# Minibinder substitutions against a phage NlpC/P60 domain protein

The target was an NlpC/P60 domain-containing protein from unclassified Caudoviricetes.

Target sequence: MNQFEYCDRVNGLPWVNRAEGPNAYDCWGLVLDSFRQVDNLELPQISGYADHNVSTEDAADGAQNMRCFKPCKPQDGAIMALFNTKGQITHVGRCLAGRVLHATSGLGVVWETYPAITKRYGKLVQYFQFLPDRA

Starting binder sequence: MSKADKVYDLLKEAVKDPDLSGYIAGIYSLLKYIIKTGEKNPYREELKKEIFEDVEEMKEEAKEEEKEKIEKIKKLIEKILQ

In silico complex, binder last:
Amino acid sequence: MNQFEYCDRVNGLPWVNRAEGPNAYDCWGLVLDSFRQVDNLELPQISGYADHNVSTEDAADGAQNMRCFKPCKPQDGAIMALFNTKGQITHVGRCLAGRVLHATSGLGVVWETYPAITKRYGKLVQYFQFLPDRA
Amino acid sequence: MSKADKVYDLLKEAVKDPDLSGYIAGIYSLLKYIIKTGEKNPYREELKKEIFEDVEEMKEEAKEEEKEKIEKIKKLIEKILQ
């Protein structure tokens, strides 16, 4: 599925805790599904997420130090990560077709421009590429 | 280094204001996507328009001393997207 088709399909869908599609998403679940549907790739399993033992934010935070994720420029295909001042990830999204697709509990799934992301989250946003050869 | 990577580096050097970093990110991401997808992208012209709108918005918000540098980088983007 190409990026525009995927984003059009999921934009406006509700946020639901632990949802990975096709009708609802949480922040990490949307990132996982975007890799499945757009790239035909499965991200590494995060201990406790599938069993509901960790939050979507904790799953994303647990993934950040895996060797299969490398910092990158804000580029198509990247994962957008929001950090708190303690260096923990508190939110994630997927960079697709020149914008950032993400699911928030307040807005559901939205496909926002990079200026809008910066206005919303400030300077604590960073980007990572998935390196499947290291997974 | 890609043409989009060169534009990104030039923009980061020209505009230091962290509040404008989202424009730099958006311009880079769109430019890289258009280059990758080429002439076959049915949204190519619409995305080009979005890039230049973002460049103009960033330039309006930038410091006066930065505007000339942004204009030079805009002309480079125009050449890349001919």

All structures and all changes in binding described here were computational predictions, and none was checked by experiment.

## Trial 1: D5Q

The substitution D5Q, in helix 1 of the binder, was predicted to destabilize the complex severely. In the starting design, D5 formed a salt bridge with K73, in a loop of the target. Glutamine can form hydrogen bonds but has no negative charge to pair with a lysine, which may explain the loss. The variant could not be placed reliably on the target, so its contacts were unknown. The starting design remained the parent, the best design so far and the basis for the next trial.

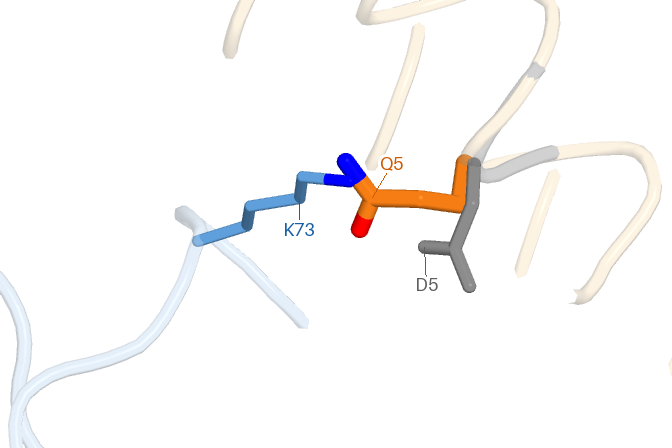
D5Q laid onto the parent's pose near target K73, with the old side chain in gray, the new one in orange and target residues in blue. Only one of the repeated predictions is pictured each time, with dashes for its possible hydrogen bonds; a bond that most other predictions lack is treated as absent in the text.

## Trial 2: Y33F and Y43E

With Y33F in helix 2 and Y43E in helix 3, the modelled interface was essentially unchanged. F33 lay against target F4, D76 and A97, just as the tyrosine had, suggesting that those contacts did not need the hydroxyl. E43 still touched target F4 despite having no ring, although binder L47 lost its contact with that residue. The two substitutions could each have been neutral or could have offset each other. Neither was kept.

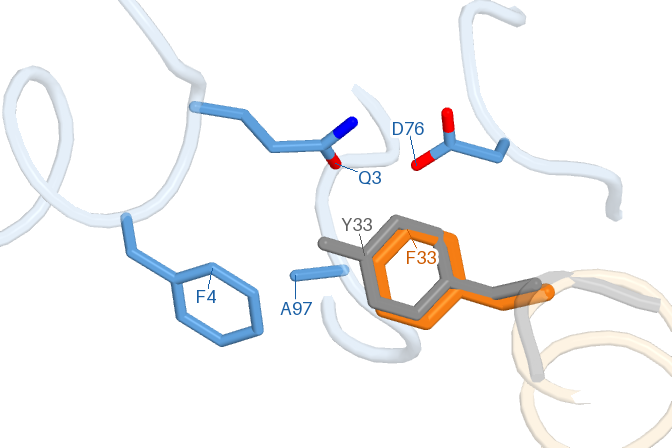
Y33F with target Q3, F4, D76 and A97.

## Trial 3: A25M and E50Q

Combining A25M in helix 2 with E50Q in helix 3 made the modelled interface deteriorate. M25 touched target P74 and Y114, as the much smaller alanine had. At position 50, a salt bridge with R99, on a target strand, became a hydrogen bond from a neutral amide.

Elsewhere, binder G22 lost its backbone hydrogen bond to target T118, and binder Y8 lost contact with target P74. Binder Y33 traded target F4 for Q3. The bulkier methionine may have nudged helix 2 out of place, and the missing charge may also have mattered, but the effects could not be separated. The parent was retained.

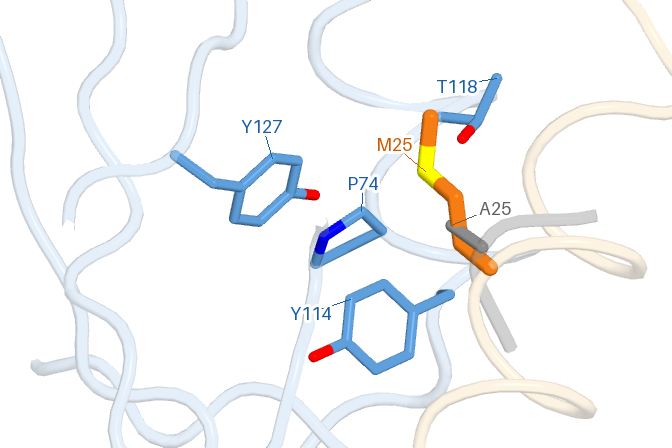
A25M with target P74, Y114, T118 and Y127.

## Trial 4: D9E and A25P

D9E in helix 1, together with A25P, was predicted to destabilize the complex greatly. In the parent, D9 made a second salt bridge with target K73, and A25 sat against target P74 and Y114. The variant had no trustworthy binding pose. Glutamate preserves the charge while lengthening the side chain, whereas proline removes a backbone hydrogen-bond donor and tends to distort a helix. Proline was therefore the likelier cause on chemical grounds, though it was not tested alone. Both were discarded.

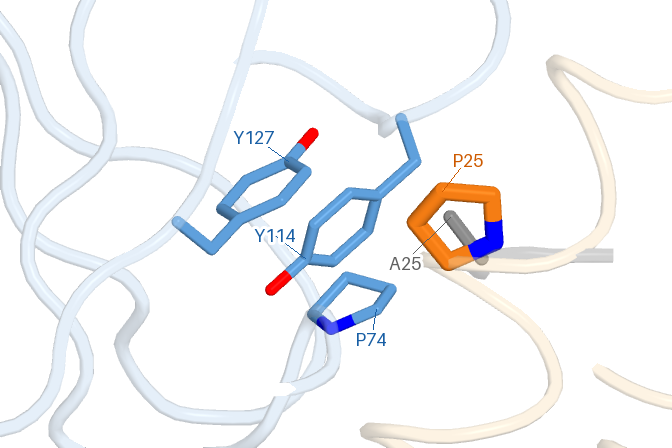
A25P laid onto the parent's pose, with target P74, Y114 and Y127.

## Trial 5: D54L

The modelled interface improved with D54L in helix 3. The aspartate had made no consistent contact with the target, but leucine packed against P115, in a target helix, which binder Y23 also touched. A proline ring offers a nonpolar surface and nothing for a carboxylate to pair with, so leucine probably helped by extending the hydrophobic contact there. This variant became the parent.

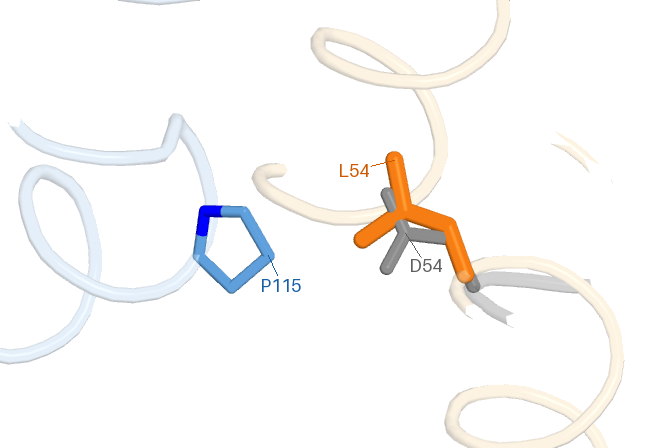
D54L with target P115.

## Trial 6: Y23V and Y28F

Two substitutions in helix 2, Y23V and Y28F, caused a sharp deterioration of the modelled interface. Both positions kept their partners: V23 touched target P115, and F28 lay along target K73, P74 and Q75. However, the backbone hydrogen bond from binder G22 to target T118 disappeared. Valine is small and branched close to the backbone, so it may have covered P115 less well or shifted the neighboring glycine. This trial alone could not assign the loss to either substitution, and the parent stayed as it was.

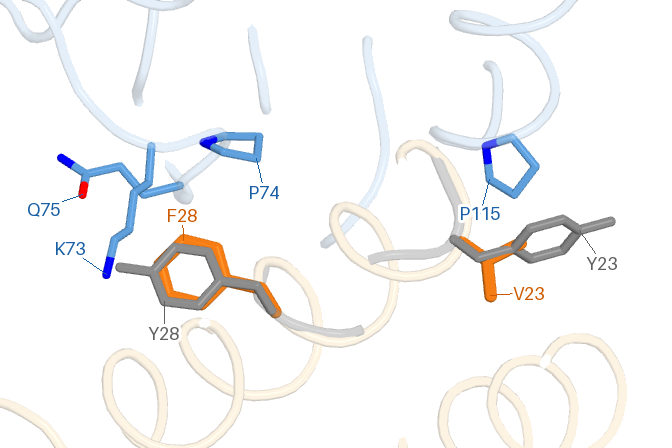
Y28F and Y23V with target K73, P74, Q75 and P115.

## Trial 7: D19T and L30R

The pair D19T and L30R, both in helix 2, was predicted to destabilize the complex strongly. D19 had only grazed target T118, while L30 had rested on target G98. No dependable pose emerged for the variant. Glycine leaves the target backbone exposed for close packing, and a long, charged arginine might fit poorly there, especially next to the positive charge of target R99. A contribution from D19T could not be excluded. Neither was carried forward.

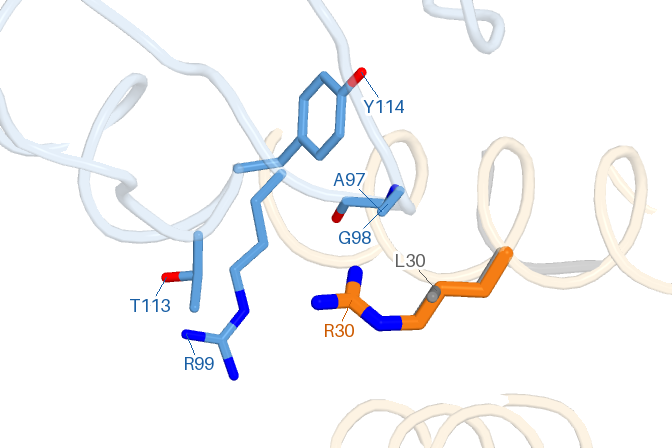
L30R laid onto the parent's pose, with target A97, G98, R99, T113 and Y114.

## Trial 8: Y33L

Y33L was predicted to stabilize the complex. In this parent, the tyrosine touched target Q3, F4 and D76. Leucine kept D76, gave up the other two and reached target A97. Binder P18 also gained a contact with target K123, while binder D9 lost its salt bridge with target K73 and binder Y28 lost contact with target Q75.

A compact aliphatic side chain may have fitted the target loops at D76 and A97 better than a ring did. The gain also suggested that the D9 salt bridge was dispensable in this setting. The variant, carrying D54L and Y33L, became the parent.

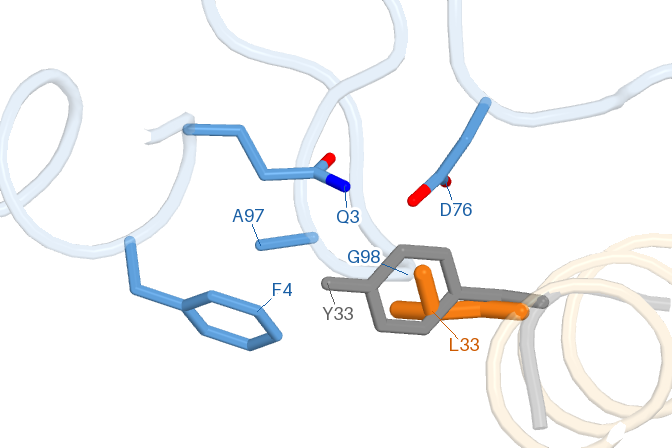
Y33L with target Q3, F4, D76, A97 and G98.

## Trial 9: K12E and K36E

K12E in helix 1 and K36E in helix 2 together improved the modelled interface. Neither position touched the target consistently, before or after. The only contact change was at binder K32, which packed against target Q75 instead of hydrogen bonding to it, so the contacts did not explain the gain. The more negative binder surface may have suited nearby positive residues such as target K73, but that was only a possibility. Both substitutions entered the parent, with their separate contributions unknown.

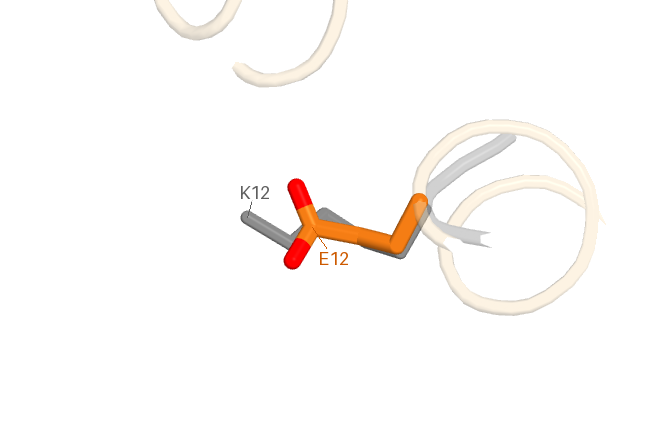
K12E, with no target residue close enough to be drawn.

## Trial 10: Y23L and A25L

When Y23L and A25L were introduced together, the modelled interface deteriorated substantially. L23 still touched target P115, and L25 still touched target P74 and Y114. Yet binder G22 lost its hydrogen bond to target T118, and binder L54 came away from P115.

That hydrogen bond had also vanished in the variant containing A25M, consistent with a large residue at position 25 holding the helix off the target. It had vanished in the variant containing Y23V too, so either substitution could have been responsible. The parent was kept.

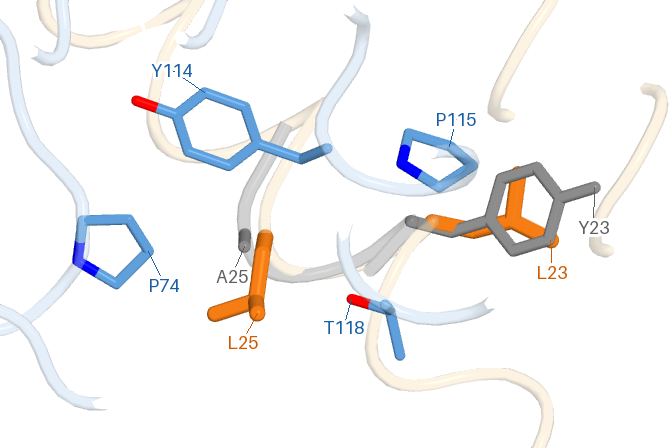
A25L and Y23L with target P74, Y114, P115 and T118.

## Trial 11: Y28F

On its own, Y28F left the modelled interface about where it had been. Phenylalanine packed against target K73 and P74 just as tyrosine did, so the ring appeared sufficient without its hydroxyl. This pointed to Y23V as the likelier source of the loss in trial 6, although the parent had changed since then. Y28 was retained.

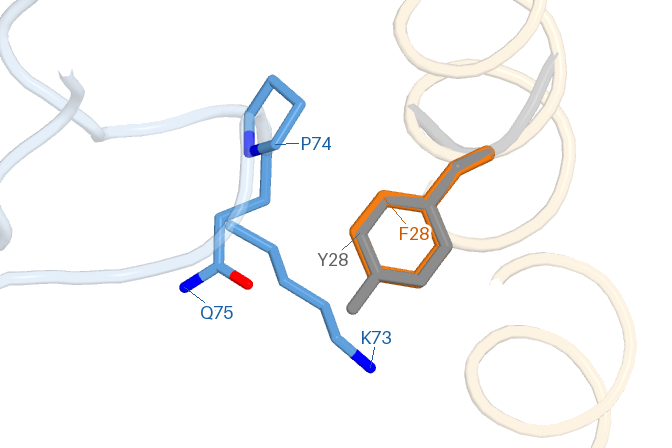
Y28F with target K73, P74 and Q75.

## Trial 12: Y23D

Y23D was predicted to destabilize the complex. Aspartate remained in contact with target P115, and no other contact changed. The difference probably lay in the quality of that contact, since a short, charged side chain covers a proline poorly compared with a broad aromatic ring. A preference for the ring would also fit the losses in the variants containing valine or leucine here. The parent kept Y23.

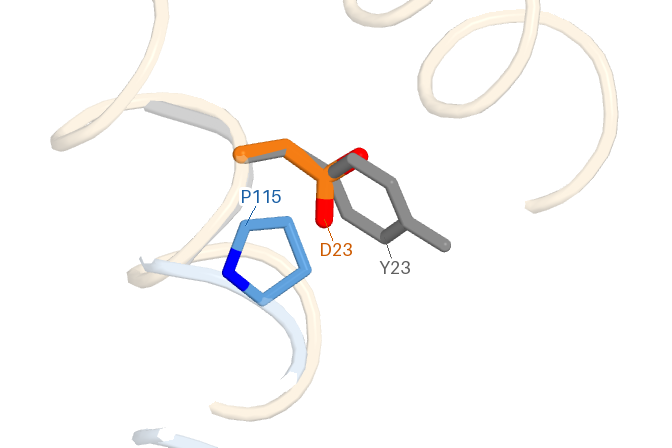
Y23D with target P115.

## Trial 13: S29Q

A large deterioration of the modelled interface followed S29Q, in helix 2. In this parent, serine hydrogen bonded to target D76 and packed against target Y114. Glutamine touched target P74, Q75, D76, G98 and Y114, and replaced the hydrogen bond to D76 with one to the backbone of G98. Binder Y28 regained target Q75, while binder L33 lost target D76.

The wider set of contacts thus brought no benefit. Glutamine probably crowded a tight space in which the short serine could reach D76 without disturbing its neighbors. The substitution was dropped.

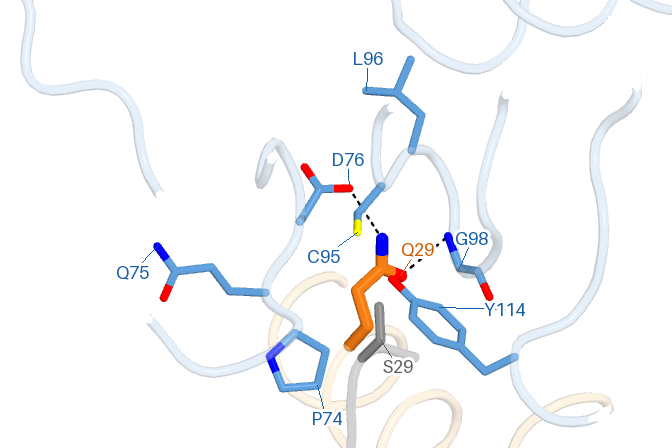
S29Q with target P74, Q75, D76, C95, L96, G98 and Y114.

## Trial 14: Y43F

With Y43F, the modelled interface deteriorated. Phenylalanine still packed against target F4, but binder L47 no longer did. That same contact had been lost without a net penalty in trial 2, so it was not a full explanation. Tyrosine and glutamate both have polar tips, which might suit this position, although glutamate was only tested alongside Y33F in an earlier parent. Y43 stayed.

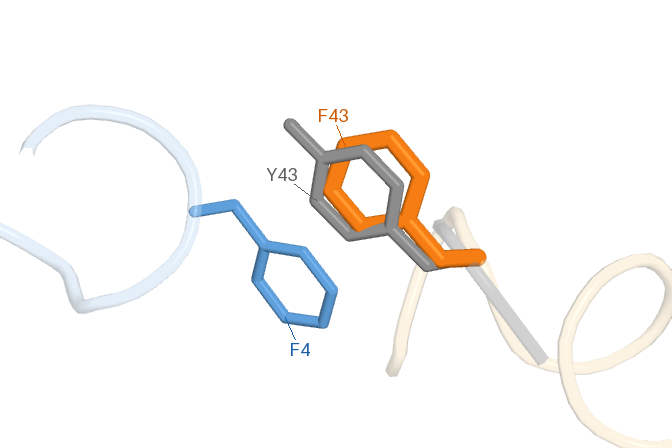
Y43F with target F4.

## Trial 15: L33Y

The reversion L33Y was predicted to destabilize the complex by a wide margin. Tyrosine kept the contact with target D76 but touched target F4 in place of A97. This mirrored trial 8 and supported the inference that leucine fitted these loops better. Contact with A97 was probably not the whole reason, because tyrosine and phenylalanine had both reached it in earlier designs. The parent kept L33.

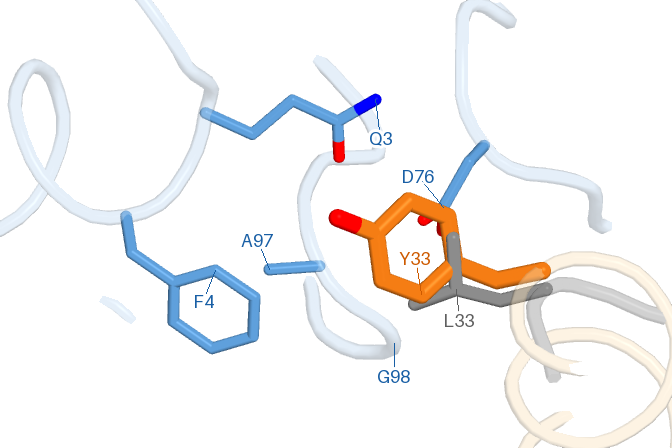
L33Y with target Q3, F4, D76, A97 and G98.

## Trial 16: Y23V and L33Y

The modelled interface deteriorated drastically when Y23V was combined with L33Y. In the parent, Y23 covered target P115 and L33 packed against target D76 and A97. The variant's position on the target was too uncertain for its contacts to be read. L33Y alone had already caused a large predicted loss, so the share of Y23V could not be judged. Neither was adopted.

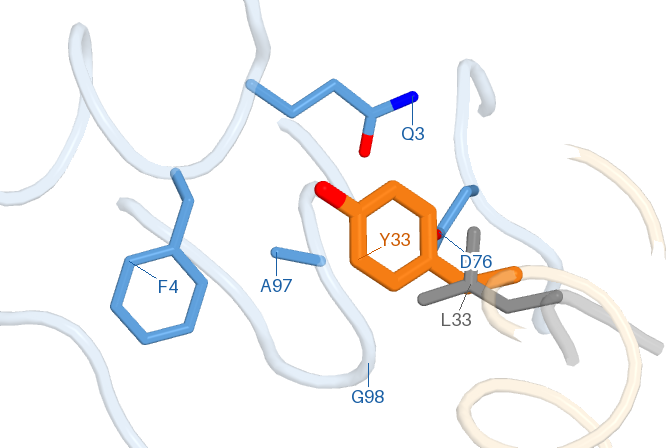
L33Y from the double substitution, with target Q3, F4, D76, A97 and G98.

## The final design

The best design overall came from trial 9 and carried K12E, Y33L, K36E and D54L. Its modelled interface was greatly improved over that of the starting design and was predicted with confidence.

Final binder sequence: MSKADKVYDLLEEAVKDPDLSGYIAGIYSLLKLIIETGEKNPYREELKKEIFELVEEMKEEAKEEEKEKIEKIKKLIEKILQ

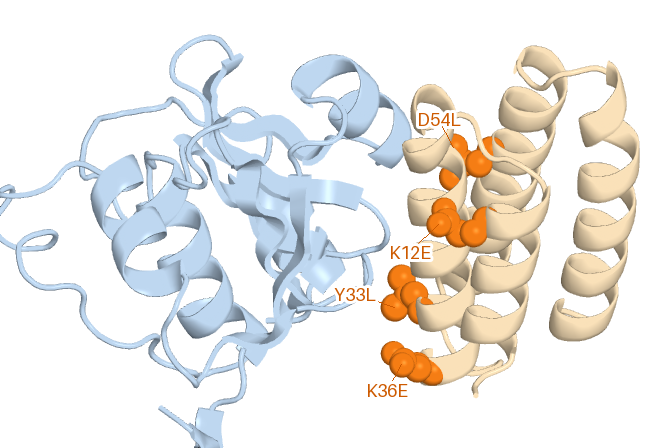
The final complex, with the target in pale blue, the binder in pale orange and the side chains that differ from the start as orange spheres.

## What the predictions favored

Binder helix 2 carried most of the interface, and the predictions favored small residues where it approached the target closely. G22 made a backbone hydrogen bond to target T118, A25 sat against target P74 and Y114, and S29 hydrogen bonded to target D76. Larger nonpolar side chains surrounded these: Y23 and L54 on target P115, L30 on target G98, and L33 on target D76 and A97. At binder position 28, either tyrosine or phenylalanine served against target K73 and P74, with binder Y8 and K32 touching target K73 and Q75 respectively.

On the flanks, binder D5 paired with target K73, and binder E50 with target R99, although the need for the latter charge was not tested alone. Binder Y43 and L47 covered target F4. Glutamates at binder positions 12 and 36 were favored as a pair without directly contacting the target.

The clearest substitutions to avoid, each predicted to destabilize the complex on its own, were D5Q, Y23D, S29Q, Y43F and a return to tyrosine at position 33. Valine or leucine at 23, methionine, leucine or proline at 25, and arginine at 30 were also suspect, though they appeared only in combinations. Overall, the predictions favored preserving the close fit of helix 2 and adding nonpolar contact beside it, at target P115.